# Substitutions in an antibody Fv against a Nif11 domain-containing protein

The target is a Nif11 domain-containing protein from Lentisphaerota, possibly a single domain of it. Its site spans several helices and the loop after the last, mixing hydrophobic and polar side chains.

Target sequence: MSKENIVLFYAHLERDPELRRKAMSFREIYEKQEDVIDAFINFAGKLGYEFTFREFMEHMYSQARERE

Starting Fv: VH: EVQLVESGGGLVQPGGSLRLSCAASGFTSIVYYLHWVRQAPGKGLEWVGLIEDFLGVTIYDPKFQDRATISADNSKNTAYLQMNSLRAEDTAVYYCARDESGILDYWGQGTLVTVSS VL: DIQMTQSPSSLSASVGDRVTITCRASRDISNYLNWYQQKPGKAPKVLIYYADELYEGVPSRFSGSGSGTDYTLTISSLQPEDFATYYCLQVYNPPLTFGQGTKVEIK

Here is the predicted structure of the unmutated complex.
């Protein structure tokens, strides 16, 4: 479920330039990448895409192929 | 058409630094992973690290973490690898490669870094 | 770190031979293994991903198999253009790690 939400959220950002710009801005606002990731997670959650910091990092680490 | 072009290689002295560039073109996805992979002459492939280009999040092989920095400038579609404290064993061809689906399927031509006295 | 042990380091074979190359991971990598071909002076090219999926445009004489820790690349009928070095890459967990390579020479 959580990995699906990461993929679905990126798909939403691809369709909506204003949301994309806001999400991309986090890398400019925060110095630590942990804070950038936290801001991204909070933003996604407000839009209905729930996933945790651990789940995001596991997605990054595994580079698992999201088949479906 | 997707294209990756590395640049910035050359001859450096031990203890020196270099900044390599990876210019990307033809990509349409808003997020992808860009990897740096190197190959010493006559040797195998070695992964250095990656950057997730949307958020700027990086992951490194611990062997390089204290002296390598990967960054990206989305306005220029360019990623960078900064290497410091170079040693003779850092002599290699450095490739950048793109990963969209867990597959490093697009590779640049490589740029040679030679570290010698 | 996940270590990848590739064998053999080199081999010589004739056109038409069946060639097998193996990779062993130090732990279960759940089929997150890709195979690459590299010719001298060129960047690697992906052949197989997810252990057994043929990348688009790759000839069907290439196939992958295996699971868990043991994986195999097979060339069913070796062709002159298959003279190259082959690498496996685990993409299960960072740091991503390659096997040391297998040089295939055609006699």
């Amino acid at each position: 479920m959580s990995k699906e939400n990461i993929v679905l959220f990126y798909a939403h950002l691809e369709r909506d330039p204003e949301l994309r710009r806001k999400a991309m801005s986090f890398r400019e606002i925060y110095e630590k990448q942990e804070d950038v990731i936290d801001a991204f997670i909070n933003f996604a959650g407000k839009l209905g895409y729930e996933f945790t910091f651990r789940e995001f990092m596991e997605h990054m680490y595994s580079q698992a192929r999201e088949r479906e | 058409e997707v294209q990756l072009v590395e640049s910035g290689g050359g001859l450096v002295q031990p203890g020196g630094s270099l900044r390599l560039s990876c210019a990307a073109s033809g990509f349409t996805s808003i997020v992808y992973y860009l990897h740096w992979v190197r190959q010493a002459p006559g040797k195998g492939l070695e992964w250095v690290g990656l950057i997730e280009d949307f958020l700027g999040v990086t992951i490194y092989d611990p062997k390089f973490q204290d002296r390598a920095t990967i960054s990206a400038d989305n306005s220029k579609n360019t990623a960078y690898l900064q290497m410091n404290s170079l040693r003779a064993e850092d002599t290699a061809v450095y490739y950048c490669a793109r990963d969209e689906s867990g597959i490093l399927d697009y590779w640049g031509q490589g740029t040679l870094v030679t570290v010698s006295s | 770190d996940i270590q990848m042990t590739q064998s053999p380091s080199s081999l010589s074979a004739s056109v038409g031979d069946r060639v097998t190359i193996t990779c062993r991971a130090s732990r279960d990598i759940s089929n997150y293994l890709n195979w690459y071909q590299q010719k001298p002076g060129k960047a690697p090219k992906v052949l197989i991903y997810y252990a057994d999926e043929l990348y688009e445009g790759v000839p069907s004489r290439f196939s992958g198999s295996g699971s868990g820790t043991d994986y195999t690349l097979t060339i069913s009928s070796l062709q002159p253009e298959d003279f190259a070095t082959y690498y496996c890459l685990q993409v299960y967990n960072p740091p991503l790690t390659f096997g040391q390579g297998t040089k295939v020479e055609i006699k």

All structures here are modelled, and each verdict comes from a computed assessment of the interface, not from a binding measurement. Binder residues carry H: (heavy chain) or L: (light chain), while target residues have no prefix. Numbering is sequential along each chain. Each variant is built on and compared with the incumbent, the best design so far.

## 1. H:V31I and H:F54L

Q: What happens when H:V31I in CDR-H1 accompanies H:F54L in CDR-H2?

A: The variant ranks far better and becomes the incumbent. H:I31 keeps valine's contact with Y10, adds L13, E14 and R20, and makes a backbone hydrogen bond to E14. H:L54 retains R20, A23 and M24 but gives up Y10, L13, F40 and a backbone bond to R27. The new residues may share this surface more comfortably, though neither can be credited alone.

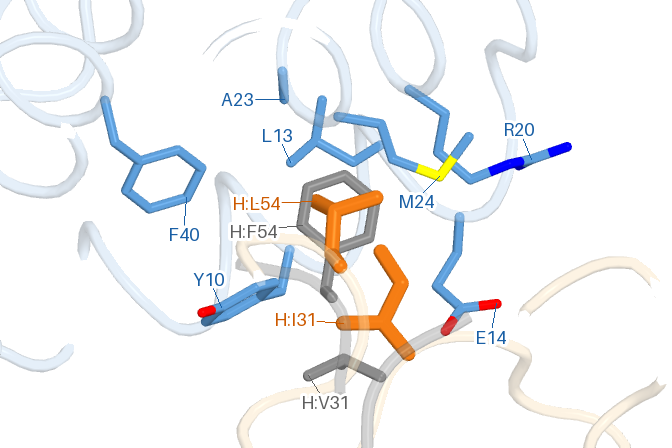
H:V31I and H:F54L with Y10, L13, E14, R20 and M24, showing old side chains in gray, new ones in orange and target residues in blue. In every panel, a dashed line is a polar contact in that particular model; the text follows the consensus of the predictions, so the two can differ.

## 2. H:S101D

Q: How does H:S101D, adding a negative charge to CDR-H3, fare?

A: It ranks worse and is dropped. Neither residue steadily touches the target, and L:Y32 loses contact with S62. The contacts offer no direct explanation.

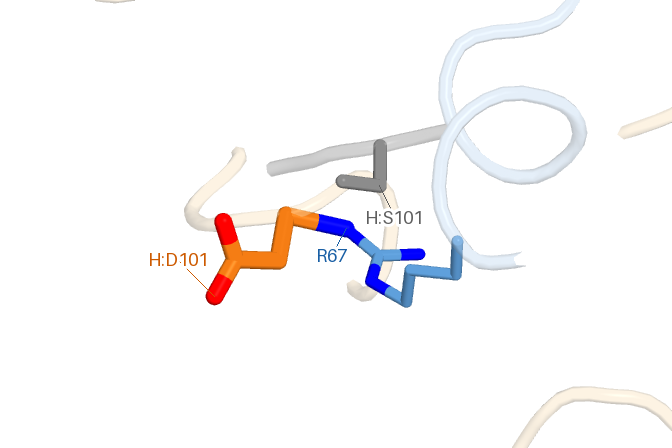
H:S101D shown with R67.

## 3. H:G102Y

Q: What does H:G102Y do in CDR-H3?

A: It brings a predicted loss, so glycine stays. Tyrosine packs against Q63 where glycine has no steady contact, but other contacts shift, with H:Y33 leaving H59 and L:Y32 leaving S62. The bulky ring may nudge the binder out of position.

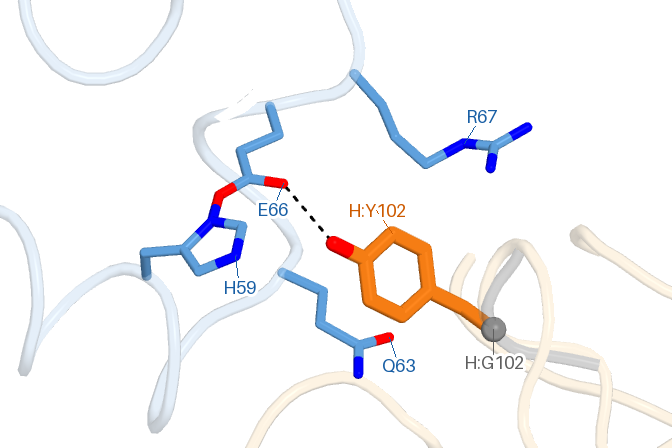
H:G102Y with H59, Q63, E66 and R67, the old binder overlaid on the new pose.

## 4. H:L54F and H:V57T

Q: What comes of pairing H:L54F with H:V57T in CDR-H2?

A: The pair comes out far behind in the prediction and is discarded. In the incumbent, H:L54 meets R20, A23 and M24, while H:V57 meets Q33, I37 and M60. The variant cannot be placed reliably, so its contacts are unknown. Renewed bulk, a hydroxyl beside hydrophobic residues, or both could be responsible.

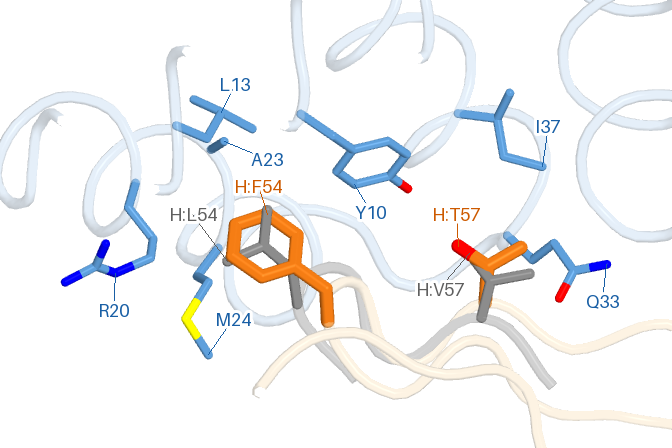
H:L54F and H:V57T with R20, A23, M24, Q33 and I37.

## 5. H:D99L

Q: How does H:D99L, removing a charge from CDR-H3, compare?

A: Predicted binding is improved, making this the incumbent. Aspartate has no steady target partner, whereas leucine rests against Y61. Covering that ring with a nonpolar side chain plausibly outweighs losing the H:L54 contact with R20 and a hydrogen bond from H:T58 to Q33.

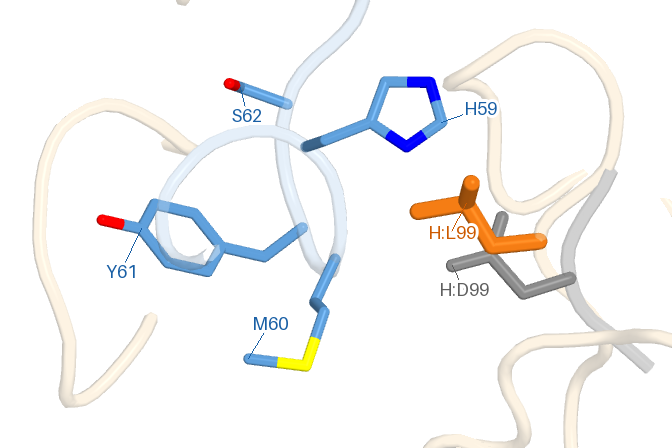
H:D99L with H59, M60, Y61 and S62.

## 6. H:D53N and H:L54Y

Q: What follows from H:D53N together with H:L54Y in CDR-H2?

A: Predicted binding is reduced, and neither is kept. H:N53 only grazes R27, to which aspartate makes a backbone hydrogen bond. H:Y54 packs against R20 and bonds to its backbone, but lacks leucine's contact with F40, while H:I31 loses R20. Either substitution could carry the cost.

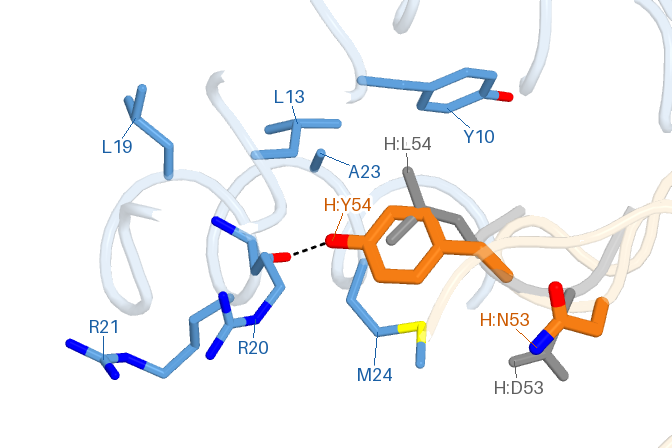
H:D53N and H:L54Y with R20, A23 and M24.

## 7. L:Y50N

Q: What is the effect of L:Y50N in CDR-L2?

A: It ranks about the same, so the incumbent stands. Tyrosine's packing against R65 gives way to an asparagine hydrogen bond with Q63, apparently an even trade.

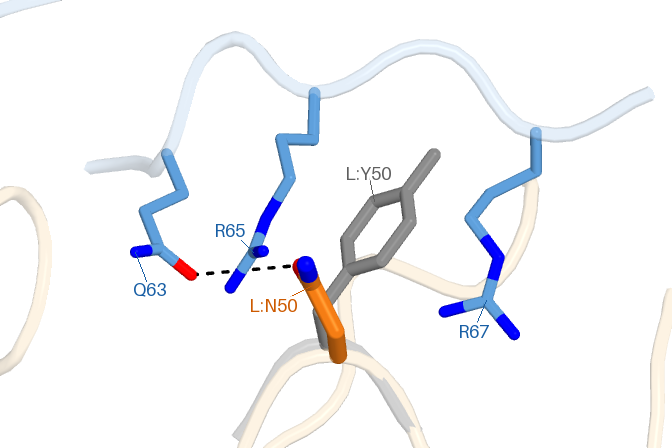
L:Y50N with Q63, R65 and R67.

## 8. H:I59P

Q: Where does H:I59P in CDR-H2 rank?

A: It ranks worse and is set aside. Isoleucine touches M57, M60 and Y61, but proline misses M57. Hydrogen bonds to E14 and Q33 appear elsewhere, yet seemingly cannot offset the reduced packing or proline's constraint on the backbone.

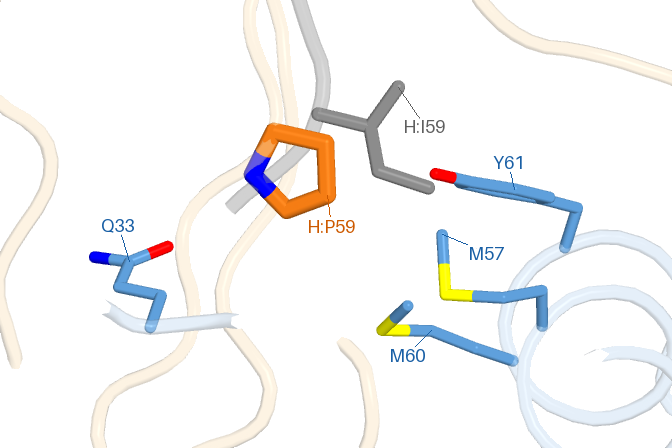
H:I59P with Q33, M57, M60 and Y61.

## 9. H:T58L

Q: What does H:T58L change in CDR-H2?

A: Predicted binding is essentially unchanged, and threonine stays. Both residues hydrogen-bond to Q33 through the backbone, which may explain the tolerance. H:I31 loses its contacts with L13 and E14 without evident cost.

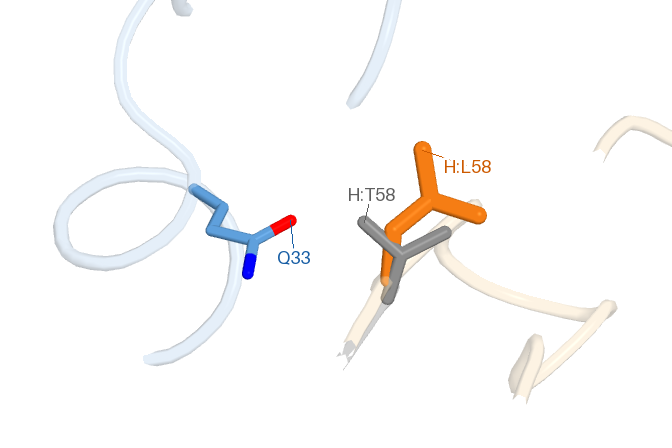
H:T58L shown with Q33.

## 10. L:N34H

Q: How does L:N34H in CDR-L1 fare?

A: It comes out level in the prediction and is not adopted. Neither residue holds a steady target contact in this comparison, and H:I59 parts from Y61 with no apparent penalty.

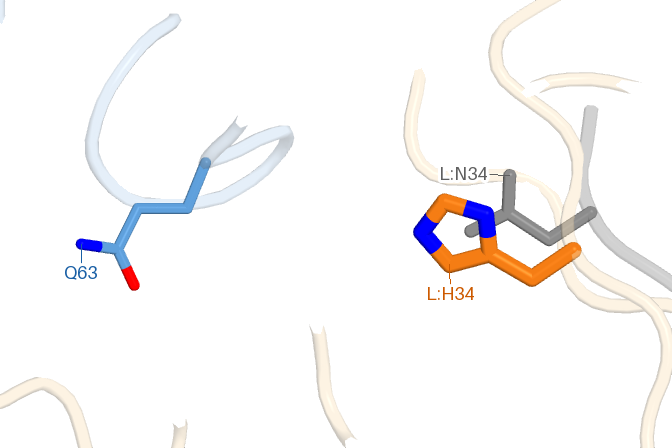
L:N34H shown with Q63.

## 11. L:Y50W

Q: What happens when L:Y50W enlarges the CDR-L2 ring?

A: The substitution is predicted to be harmless, but the incumbent remains. Tryptophan keeps tyrosine's contact with R65 and adds R67, while H:I31 loses L13. Extra packing near the target's C-terminus seems to count for little.

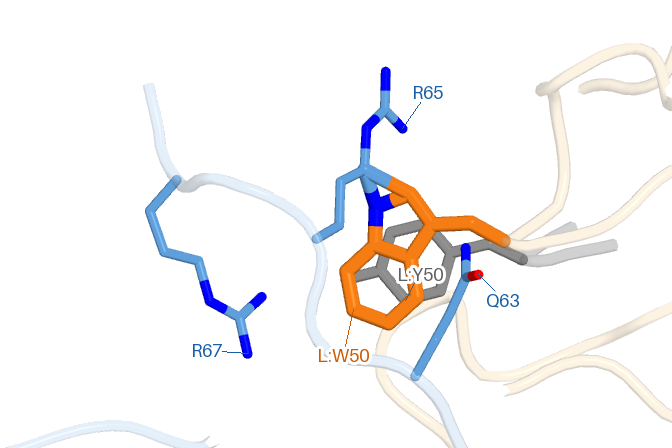
L:Y50W with Q63, R65 and R67.

## 12. H:I30V

Q: What comes of shortening a CDR-H1 side chain with H:I30V?

A: The result is a predicted loss, so isoleucine is retained. Valine preserves the R20 contact and the backbone bond to E14 but no longer packs against E14. H:L50 also leaves M60 and Y61. Despite contacts gained elsewhere, isoleucine's reach appears useful.

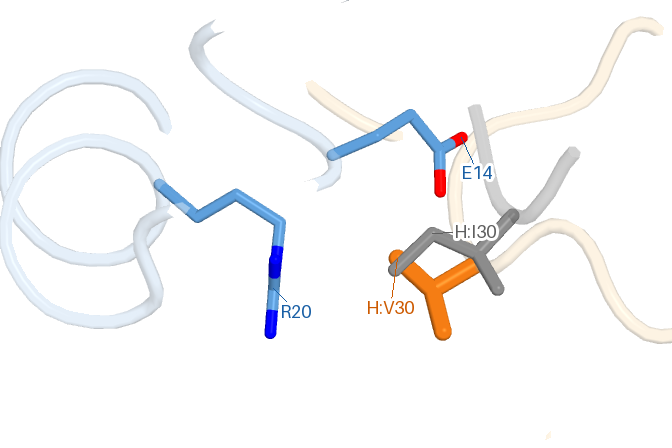
H:I30V with E14 and R20.

## 13. H:L54G

Q: How does H:L54G in CDR-H2 compare?

A: It ranks far worse and is rejected. The backbone bond to R27 survives, but leucine's packing against A23, M24 and F40 disappears, and H:I30 and H:I31 lose their backbone bonds to E14. Glycine probably leaves a hydrophobic patch uncovered and loosens the loop.

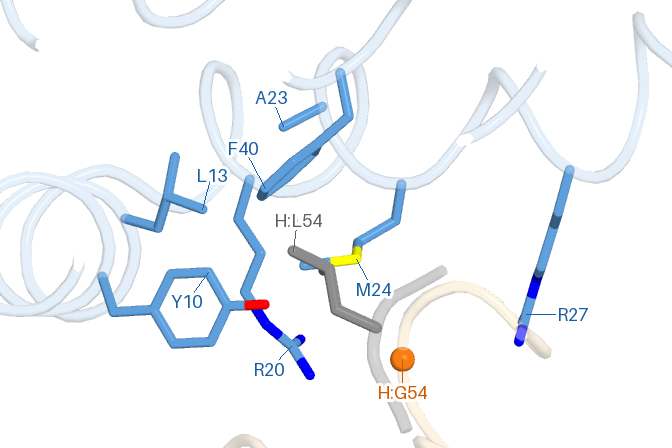
H:L54G with A23, M24, R27 and F40.

## 14. L:Y50F

Q: What does removing a CDR-L2 hydroxyl with L:Y50F do?

A: There is no clear predicted gain or loss, and tyrosine stays. Phenylalanine keeps R65 and adds Q63. Since asparagine and tryptophan also rank level, this position looks permissive.

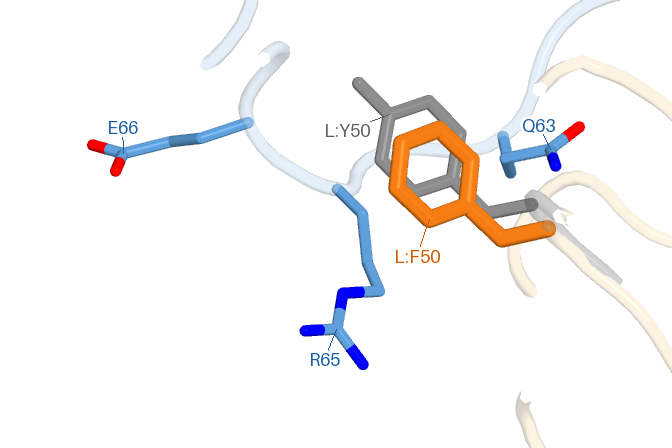
L:Y50F with Q63, R65 and E66.

## 15. H:I31W

Q: Where does H:I31W in CDR-H1 rank?

A: It ranks alongside the incumbent, which is kept. Tryptophan still covers Y10, E14 and R20, but lacks isoleucine's L13 contact and backbone bond to E14. Its broad ring, or a regained bond from H:T58 to Q33, may compensate.

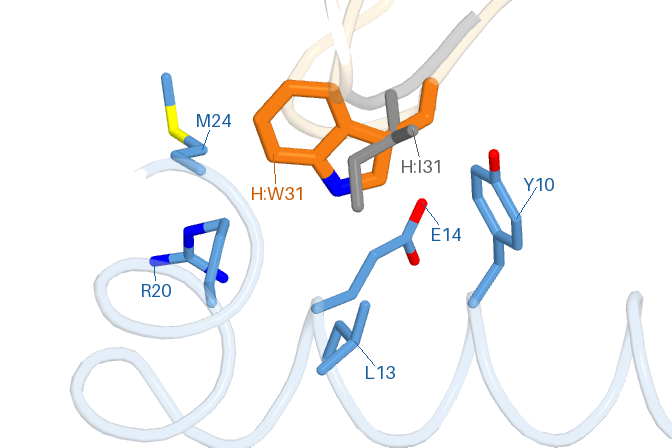
H:I31W with Y10, L13, E14 and R20.

## 16. L:Y49R

Q: What is the effect of the framework substitution L:Y49R?

A: Predicted binding stays about the same, and it is not carried forward. Tyrosine only brushes Q63, whereas arginine forms a salt bridge with E66. Competition from water may limit what that charge pair contributes.

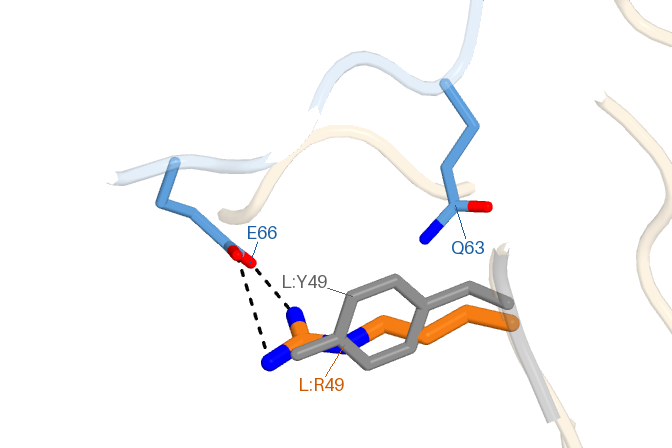
L:Y49R with Q63 and E66.

## 17. H:S29N

Q: What follows from H:S29N in CDR-H1?

A: It is predicted to be neutral, leaving the incumbent in place. Both residues hardly reach E14. New hydrogen bonds elsewhere, from H:N74 to R27 and from the CDR-H3 backbone to Q63, bring no evident advantage.

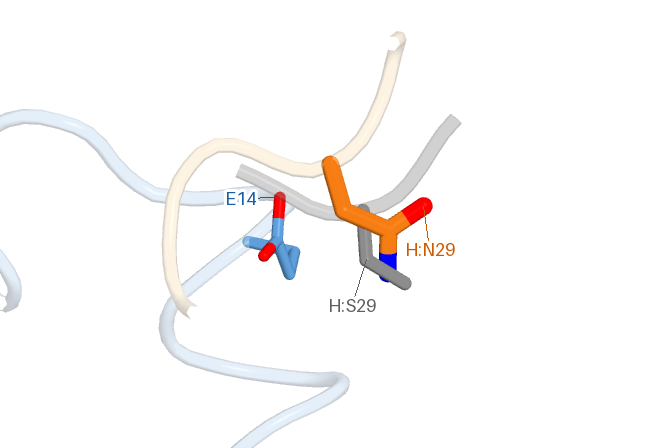
H:S29N shown with E14.

## 18. H:E52H

Q: How does H:E52H in CDR-H2 fare?

A: It comes out ahead in the prediction and becomes the incumbent. Histidine keeps glutamate's hydrogen bond to Y10 and contact with M60, while exchanging packing against Y10 for F56. Nearby, H:L54 trades A23 for R20, H:I31 loses R20 and H:L55 loses V36. A largely neutral ring that still hydrogen-bonds probably suits these nonpolar surroundings better than a carboxylate.

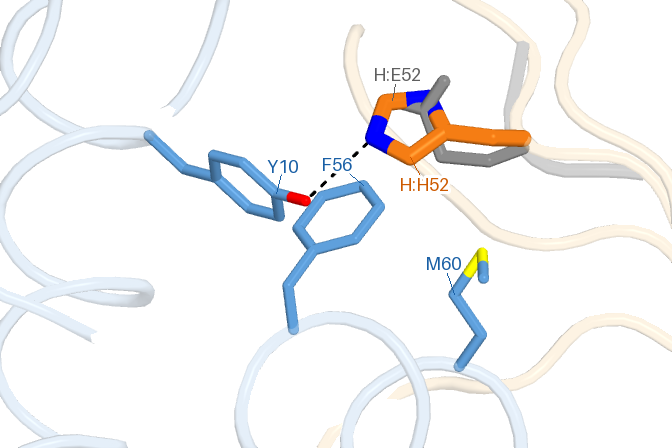
H:E52H with Y10, F56 and M60.

## The final design and what the target wants

The best design combines H:V31I, H:E52H, H:F54L and H:D99L. It ranks far better than the start, and its interface is predicted with confidence.

Final Fv: VH: EVQLVESGGGLVQPGGSLRLSCAASGFTSIIYYLHWVRQAPGKGLEWVGLIHDLLGVTIYDPKFQDRATISADNSKNTAYLQMNSLRAEDTAVYYCARLESGILDYWGQGTLVTVSS VL: DIQMTQSPSSLSASVGDRVTITCRASRDISNYLNWYQQKPGKAPKVLIYYADELYEGVPSRFSGSGSGTDYTLTISSLQPEDFATYYCLQVYNPPLTFGQGTKVEIK

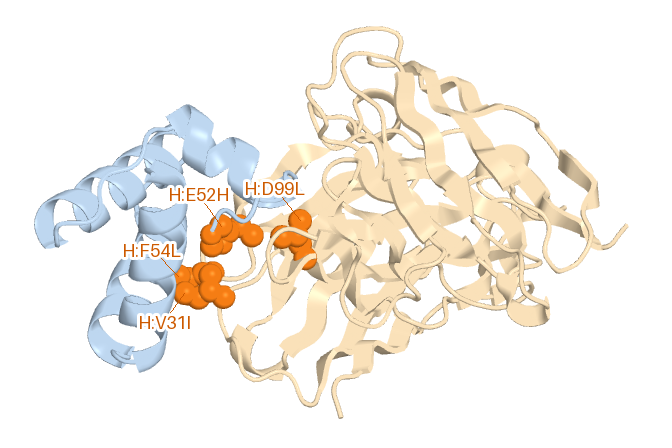
The whole final complex, with the target in pale blue, the binder in pale orange and side chains that differ from the start as orange spheres.

The predictions favor an interface carried by heavy-chain packing on the target's helices. Aliphatic side chains suit most of it: H:I30 against E14 and R20, H:L54 against R20 and M24, H:I59 across M57, M60 and Y61, and H:L99 against Y61. Beside Y10, F56 and M60, they favor a hydrogen-bonding ring, H:H52. H:I31 can give way to tryptophan, and H:T58 and the tested light-chain positions accept change without benefit.

The predictions argue against trimming H:I30, stripping H:L54 to glycine, replacing H:I59 with proline or H:G102 with tyrosine, and placing acidic residues at H:52, H:99 or H:101. Aromatics at H:54, asparagine at H:53 and threonine at H:57 are suspect, though tested only in pairs. Overall, well-fitted nonpolar packing is favored over extra polar contacts at the edge of the site.